# Reshaping a nanobody against Ribonuclease BN

Target, Ribonuclease BN from Pseudomonadota: MNVRVLGCSGAISSASDAAHDPGGTTALLVDEDILIDAGTGVAVLTDDELALVDHVFLTHSHLDHIAYLPLMIDAVGDARDTPVTVHASRATLDILQAHIFNNLIWPDFTRIPSPDAPGVRFEALETGEHVTLNGRTVTGLPARHTVPSMGFAITSDTACLAFSGDTTSNPEFWATVCALPGLRHVIVETAYPDAQIALAHAAHHYCPSLVADDLRGVQMKAELLISHLKPPHGAQILDELRAALPGVSLRALRAGEVLIL

Starting nanobody: QLQLVESGGGLVQPGGSLRLSCAASGFTFSDYAMAWVRQPHGKGLEYIATINQDSTDIWYSDSVKGRFTISRDNAKNTLYLQMNSLKPEDTAMYYCARLDVGEGGYGSEYKGQGTQVTVSS

Predicted complex (target, then binder):
């Protein structure tokens, strides 16, 4: 199972930090057919690659995680005979239907070209539920954000990768992922440095001290891959994380890298 | 013109109480999350409490949890900090802060001039 990082930025203006080039906003491609979030990072895919995406899993409805979803559904319509299936919480799917796929912001591809053969199909997936797709299992994980949100665990026969999505302090997430068999990596957001802890709380994101607090007493054997870094704070955030978690293997996630599981 | 004016500081004995106020003007107060920040003399800033627009999401640092209460009155454009069971280590300049909250690309904080709290026997 290959997980390709299409983008892992918290913002579209991250190109100024050459040491931590996160690319576009959050999008992960699992093999050829499963997309985890549809941020601006999707833009690196060719038309042929886009047409192969059968399933999209969304953490939440914020624009930096959905920006390319309407665009890709429109772009692949002529190349596909089957709908793209979007998996997300009912709350997230309802937001997409009301505010995006409403014939105002974007055509309602749940009914185009026809209700029997739509461009996009919505399938509800809640925290703790799972979907298995040709030997790969995607499971909803708990998250705490300003809108309904979840993370995802992606499991092959031999290994597991956990993805936090956007979240603030949430010990339940760590308890859940540390119990996962074969956990190899945890992609966890850390959007703010400790100096901005008030903004981290208000926006429902992590800063390094909040990650360290949640890992207090937790034996983390998996590698932490730090995502959602906000320039110019990327190096500072990583330094603060290393200082707070000296026994934990951690590094920045990079756009274009492939995790082999 | 955006202004945040803190008041209610002073000298208090250990175990005492104070109530800080922050009068906000020059912006629509109810649109913004707010925080209290303190700075002991010669030390860095410590964020101690945050409150969202409608008071449904509140955070406290461990150093003040259970002793301090943040609140707001949107009709009066005022932020409050009720400080109980004060300790000498609570001695600091206390600042009210407006939080301009984005989603990763944007975020800023605007602090007032502060009010001094001194806890001493």
């Amino acid at each position: 199972m290959n997980v390709r990082v299409l983008g892992c930025s918290g913002a579209i203006s991250s190109a100024s930090d050459a040491a931590h080039d996160p690319g576009g906003t959050t999008a992960l491609l699992v093999d050829e057919d499963i997309l985890i979030d549809a941020g601006t990072g999707v833009a690196v895919l060719t038309d042929d690659e886009l047409a192969l995406v059968d399933h999209v899993f969304l953490t939440h409805s914020h624009l930096d995680h959905i920006a390319y979803l309407p665009l890709m559904i429109d772009a692949v319509g002529d190349a596909r005979d089957t709908p793209v299936t979007v998996h997300a919480s009912r709350a997230t799917l309802d937001i997409l239907q009301a505010h995006i796929f409403n014939n105002l912001i974007w055509p309602d591809f749940t009914r185009i070209p026809s209700p029997d053969a739509p461009g996009v199909r919505f399938e509800a997936l809640e925290t703790g539920e799972h979907v298995t797709l040709n030997g790969r299992t995607v499971t909803g994980l708990p998250a705490r954000h300003t809108v309904p949100s979840m993370g995802f665990a992606i499991t092959s026969d031999t290994a597991c990768l956990a993805f936090s999505g956007d979240t603030t302090s949430n010990p339940e997430f760590w308890a859940t992922v540390c119990a996962l068999p074969g956990l190899r990596h945890v992609i966890v957001e850390t959007a703010y440095p400790d100096a901005q802890i008030a903004l981290a709380h208000a926006a429902h994101h992590y800063c390094p001290s909040l990650v360290a607090d949640d890992l207090r007493g937790v034996q983390m054997k998996a590698e932490l891959l730090i995502s959602h870094l906000k320039p110019p704070h990327g190096a500072q955030i990583l330094d603060e994380l290393r200082a707070a978690l000296p026994g934990v293997s951690l590094r920045a996630l990079r756009a274009g890298e492939v995790l082999i599981l | 013109q955006l202004q945040l004016v803190e008041s209610g500081g002073g000298l208090v004995q250990p175990g005492g109480s104070l109530r800080l106020s922050c009068a906000a003007s020059g912006f629509t107060f109810s649109d913004y999350a707010m925080a209290w920040v303190r700075q002991p003399h010669g030390k860095g800033l410590e964020y101690i409490a945050t409150i969202n627009q409608d008071s449904t999401d509140i955070w406290y640092s461990d150093s003040v949890k259970g002793r301090f209460t943040i609140s707001r009155d949107n009709a009066k454009n005022t932020l409050y900090l009720q400080m109980n069971s004060l300790k000498p280590e609570d001695t600091a300049m206390y600042y009210c802060a407006r939080l301009d909250v984005g989603e990763g690309g944007y975020g800023s904080e605007y602090k007032g001039q502060g009010t001094q709290v001194t806890v001493s026997s």

Residues are numbered sequentially along each chain, not by an antibody scheme. The site combines a target helix with neighbouring histidine-rich loops. Binder residues Y47, T50, W59, L99, V101 and E109 rest against the helix, between target I197 and A203. Binder D57 hydrogen-bonds to target H204, while E103, in the nanobody's CDR3 loop, reaches target H62, H145 and H205.

Nothing here is measured: all structures and binding effects are computational predictions. Each candidate modifies the parent, meaning the best design so far.

## Candidate 1: Y106->D

Q: What's the verdict on Y106->D?

A: Unfavourable, with weaker predicted binding. Binder Y106 only grazes target Y192 and K230, whereas aspartate hydrogen-bonds to target H233. These contacts don't explain the decline. The starting design remains the parent.

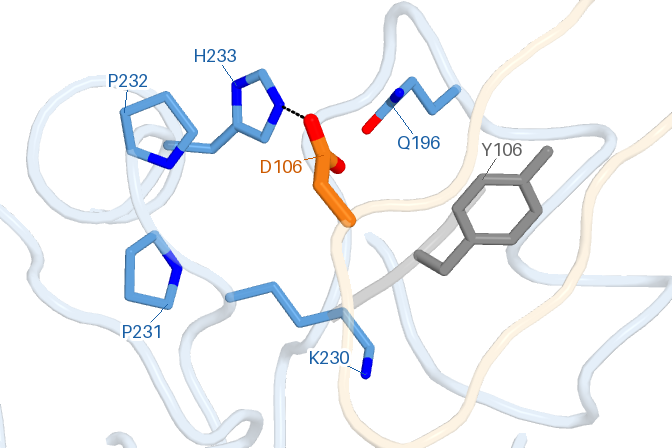
Y106->D, with the old side chain in gray, the new in orange, and target Q196, K230 and H233 among the residues in blue. Dashes in these pictures mark polar contacts in a single prediction; only those that persist from model to model count as bonds in the text.

## Candidate 2: S108->L

Q: Assume S108->L is introduced. Is binding predicted to drop?

A: Yes, it's predicted to drop. Serine and leucine alike just brush target L199, so the larger hydrophobic side chain apparently buys no useful packing. The parent keeps S108.

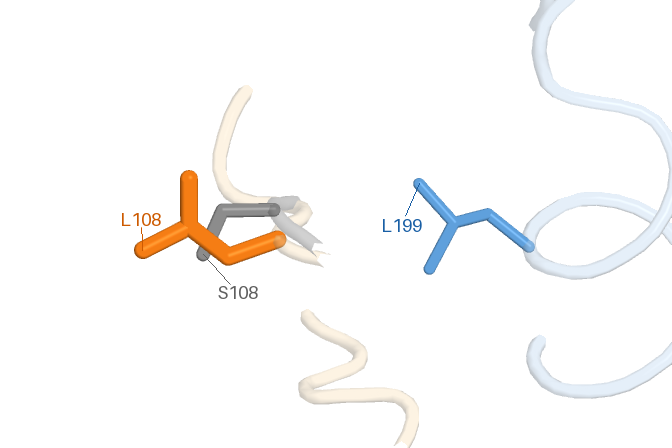
S108->L beside target L199.

## Candidate 3: G102->R

Q: Would the G102->R variant bind more weakly than the parent, or more strongly?

A: More strongly, the prediction says. Glycine has only glancing contact with target Y192 and A203, while arginine hydrogen-bonds to Y192 through its backbone. Elsewhere, binder D57 gains a salt bridge with target R144, and binder Y106 settles against target P232. Replacing flexible glycine may help by setting the loop's shape. This candidate becomes the parent.

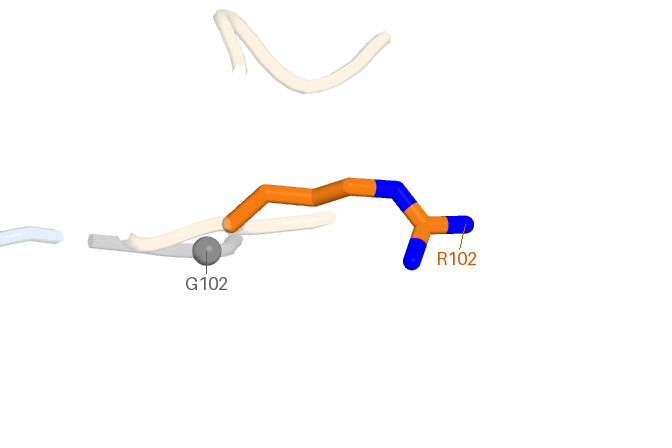
G102->R, with no target residue near enough to draw.

## Candidate 4: Y106->D

Q: How does Y106->D look for binding with binder R102 in place?

A: Promising: predicted binding improves. In this parent, tyrosine lies against target Y192, P193, Q196, K230, P232 and H233. Aspartate trades that broad contact for hydrogen bonds to Q196 and H233, still touching the latter, and binder G104 gains a backbone-to-backbone hydrogen bond with target I12.

The same substitution hurts in the starting design, so its value depends on position 102, perhaps through loop placement. D106 is carried forward.

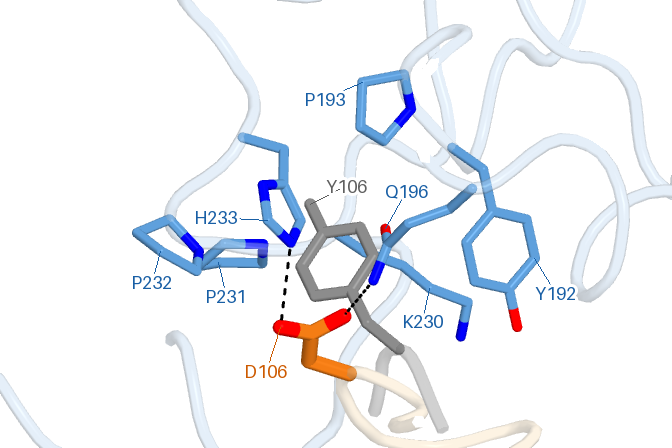
Y106->D among target Y192, Q196, K230 and H233.

## Candidate 5: E103->D

Q: Suppose E103->D goes in. What happens to binding?

A: Predicted binding decreases. Glutamate leans on target H62 and hydrogen-bonds to target H205. Aspartate keeps only the backbone hydrogen bond to target K230, and binder R102 loses its own bond to that lysine. With charge unchanged, shorter reach is the likely problem. E103 stays.

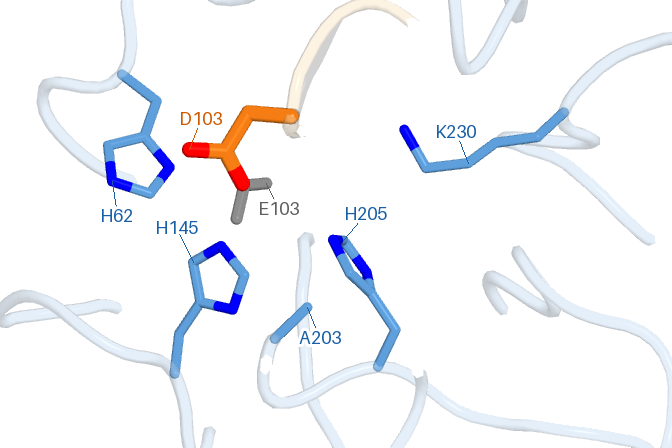
E103->D near target H62, H145, H205 and K230.

## Candidate 6: G104->A

Q: What's the verdict on G104->A?

A: Neutral, with computed binding about unchanged. The backbone hydrogen bond to target I12 gives way to faint contacts with target G10, A11, I12 and K230. A methyl group seems tolerable here, and that bond dispensable. The parent retains glycine.

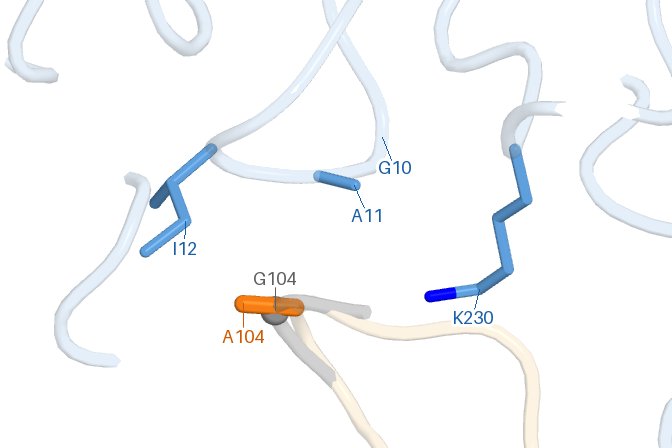
G104->A beside target G10, A11, I12 and K230.

## Candidate 7: W59->L

Q: Assume W59->L is introduced. Is binding predicted to drop?

A: Yes, it's predicted to drop sharply. Tryptophan covers target I197 and H201 and hydrogen-bonds to the histidine. Leucine retains only the packing against H201. The broad indole ring, with its NH donor, probably suits this helix face in ways a smaller aliphatic group cannot. W59 stays.

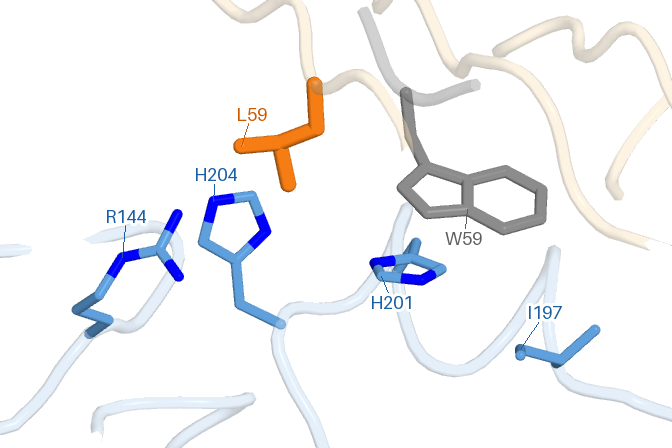
W59->L with target R144, I197, H201 and H204.

## Candidate 8: G104->D

Q: Would the G104->D variant bind more weakly than the parent, or more strongly?

A: More weakly, as modelled. Aspartate touches target A11 and hydrogen-bonds to the backbone of target I12, replacing glycine's backbone link. However, binder R102 and D106 lose their bonds to target K230 and Q196, respectively. Since alanine is tolerated, the extra size or charge may be displacing the loop. The substitution is dropped.

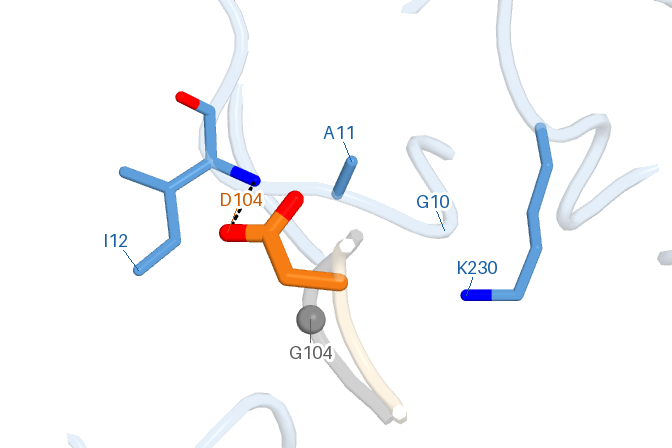
G104->D next to target G10, A11, I12 and K230.

## Candidate 9: G105->D/D106->Y

Q: How does G105->D/D106->Y look for binding?

A: Poor; predicted binding deteriorates. Binder position 105 loses its backbone hydrogen bond to target K230. Tyrosine regains broad packing and bonds to the K230 backbone, but gives up aspartate's bonds to target Q196 and H233. Backbone links from binder R102 to target K230 and binder G104 to target I12 also vanish. Neither substitution can be blamed alone, and the parent stands.

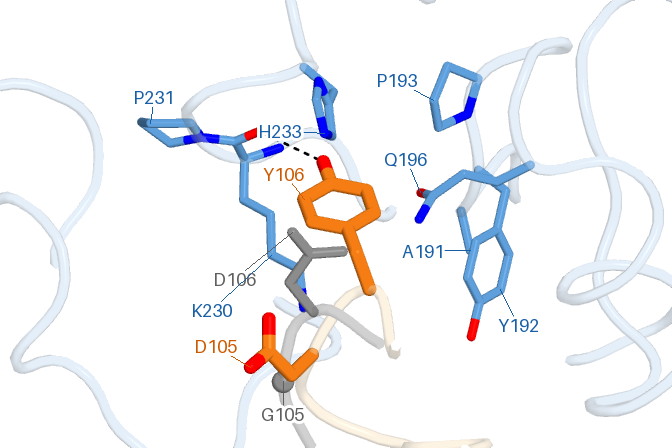
G105->D/D106->Y among target Y192, Q196, K230 and H233.

## Candidate 10: V101->W/D106->L

Q: Suppose V101->W/D106->L goes in. What happens to binding?

A: Computed binding decreases. Tryptophan keeps valine's contacts with target A202 and A203 and adds T146. Leucine rests on target Y192, K230 and H233, but its side chain cannot hydrogen-bond. Binder R102 and G104 again lose their links to target K230 and I12, while binder E103 gains a bond to target H145 but nears the like-charged D64. The added packing may not repay these polar changes. Neither substitution is kept.

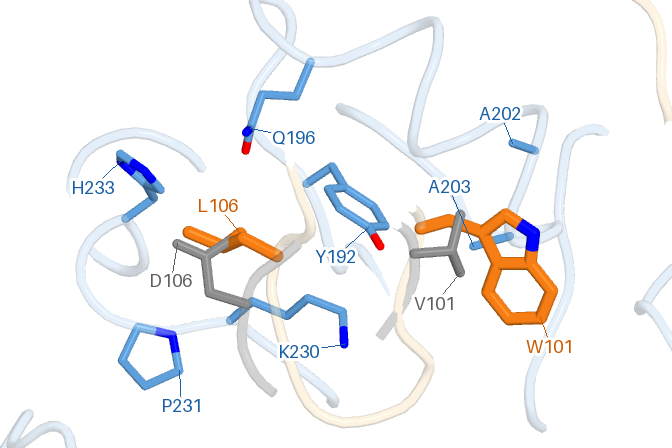
V101->W/D106->L with target Y192, A202, A203, K230 and H233.

## Candidate 11: S108->P

Q: What's the verdict on S108->P?

A: Very unfavourable, with much weaker predicted binding. Serine's light touch on target L199 disappears, and the losses spread: binder Y47 leaves target I197, binder L99 leaves target A198, and binder R102 loses its bond to target K230. Proline's constrained backbone plausibly changes how the nanobody sits. S108 remains.

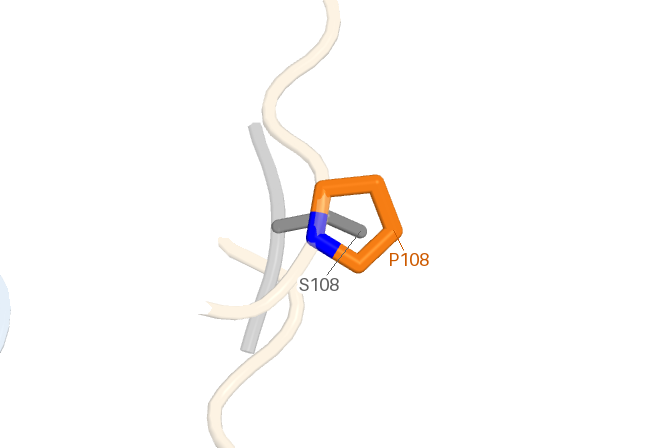
S108->P, with the old binder laid onto the new pose and no target residue close enough to draw.

## Candidate 12: G104->D/G105->E

Q: Assume G104->D/G105->E is introduced. Is binding predicted to drop?

A: Yes, the predicted drop is large. The glycines' backbone hydrogen bonds to target I12 and K230 go, leaving aspartate against target A11 and glutamate skimming K230. Binder positions 103 to 106 are now all acidic, so repulsion or lost flexibility could distort the turn. The parent is unchanged.

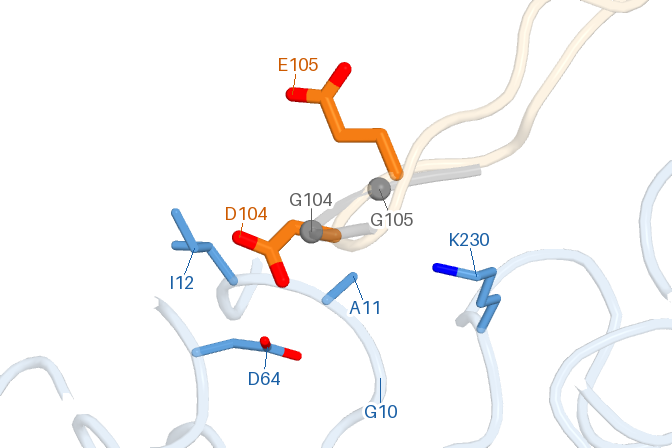
G104->D/G105->E near target A11, I12, D64 and K230.

## Candidate 13: R102->N/E103->S

Q: Would the R102->N/E103->S variant bind more weakly than the parent, or more strongly?

A: Far more weakly, by prediction. Asparagine lacks arginine's backbone bonds to target Y192 and K230. Serine keeps a backbone bond to K230 but misses target H62 and H205. Binder G104, G105 and D106 also lose hydrogen bonds, suggesting that the paired change unsettles the whole loop tip. Both substitutions are discarded.

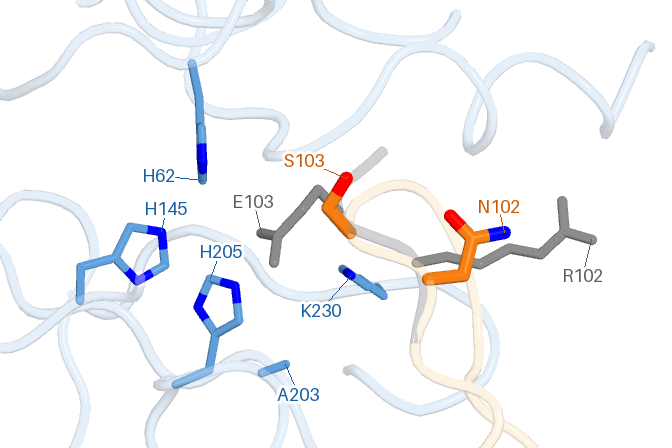
R102->N/E103->S facing target H62, H145, H205 and K230.

## Candidate 14: D106->N

Q: How does D106->N look for binding?

A: Unremarkable, with predicted binding roughly level. Asparagine exchanges aspartate's contacts with target Q196 and H233 for a hydrogen bond to the target P231 backbone. Binder R102 loses its bond to target K230. Apparently neither that bond nor a negative charge here is essential. The parent keeps D106.

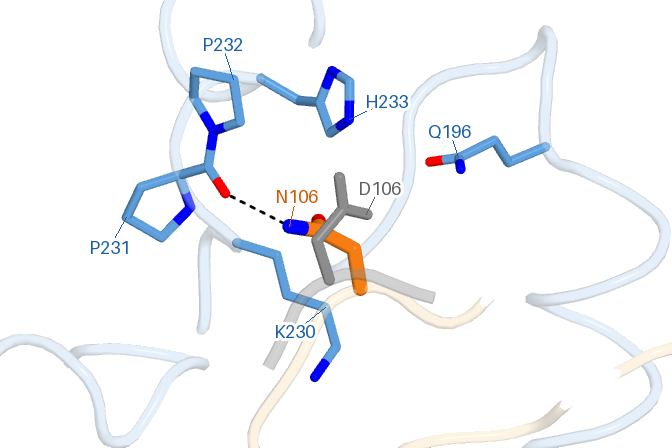
D106->N alongside target Q196, P231 and H233.

## Candidate 15: S55->P/G105->S

Q: Suppose S55->P/G105->S goes in. What happens to binding?

A: Predicted binding increases. Binder position 55 has no lasting target contact before or after, and S105 preserves glycine's backbone bond to target K230. The gain appears at binder N52, which now nestles against target A202 and hydrogen-bonds to its backbone. Proline might steady the loop carrying N52, but the substitutions' contributions cannot be separated. Both join the parent.

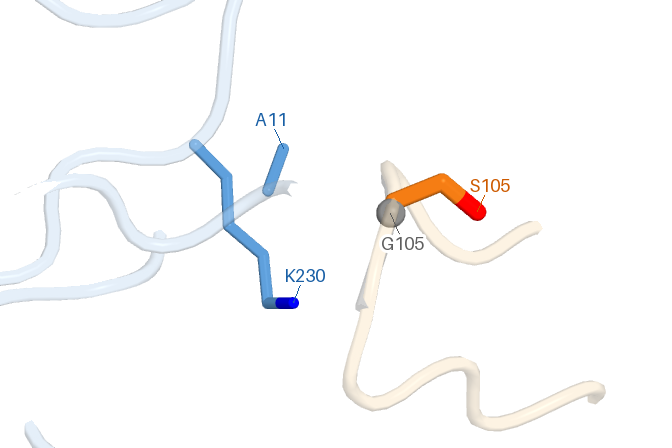
G105->S beside target A11 and K230.

## Candidate 16: N52->L

Q: What's the verdict on N52->L?

A: Strongly unfavourable, with far weaker predicted binding. Leucine still touches target A202 but lacks the amide that bonds to its backbone. Binder T50 and E109 also lose contact with target A198 and L199, although binder R102 regains a backbone bond to target Y192. Asparagine probably helps align the binder along the helix, and it stays.

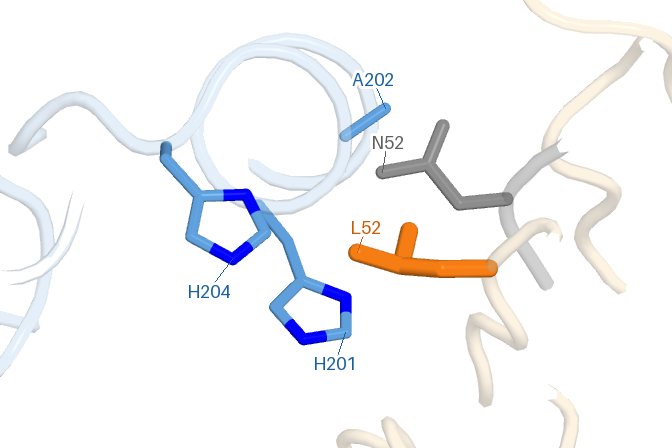
N52->L against target H201, A202 and H204.

## The best design

The overall best carries S55->P/G102->R/G105->S/Y106->D. It is predicted to bind far better than the starting nanobody, with a confidently modelled interface.

Final sequence: QLQLVESGGGLVQPGGSLRLSCAASGFTFSDYAMAWVRQPHGKGLEYIATINQDPTDIWYSDSVKGRFTISRDNAKNTLYLQMNSLKPEDTAMYYCARLDVREGSDGSEYKGQGTQVTVSS

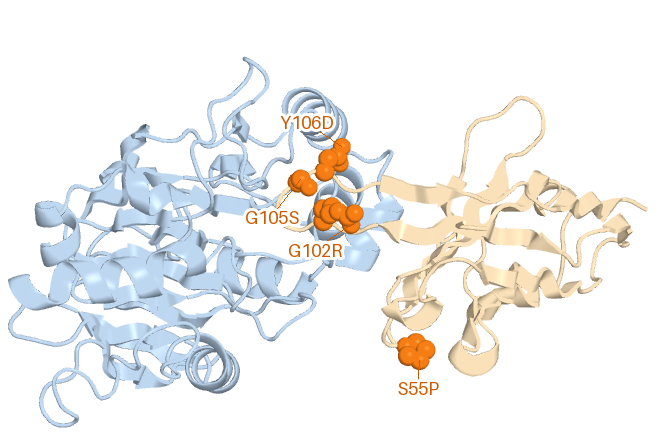
The final complex, with the target in pale blue, the binder in pale orange and side chains that differ from the start as orange spheres.

## What this target wants

Along the target helix, the predictions favour a broad, hydrogen-bonding aromatic at binder position 59 and an amide at 52, supported by packing from binder Y47, T50, L99, V101 and E109.

In the binder's CDR3, they favour arginine at 102, glutamate at 103 to reach the target histidines, and small residues at 104 and 105. Once R102 is present, a compact polar residue, aspartate or asparagine, suits 106. Proline at 55 and serine at 105 are supported as a pair.

The predictions argue against shortening binder E103, adding acids at the 104–105 turn, putting leucine at 52 or 59, or placing leucine or proline at 108. Extra hydrophobic contact alone is no reliable gain: the favoured designs appear to keep the loop's shape and its polar groups within reach of their partners.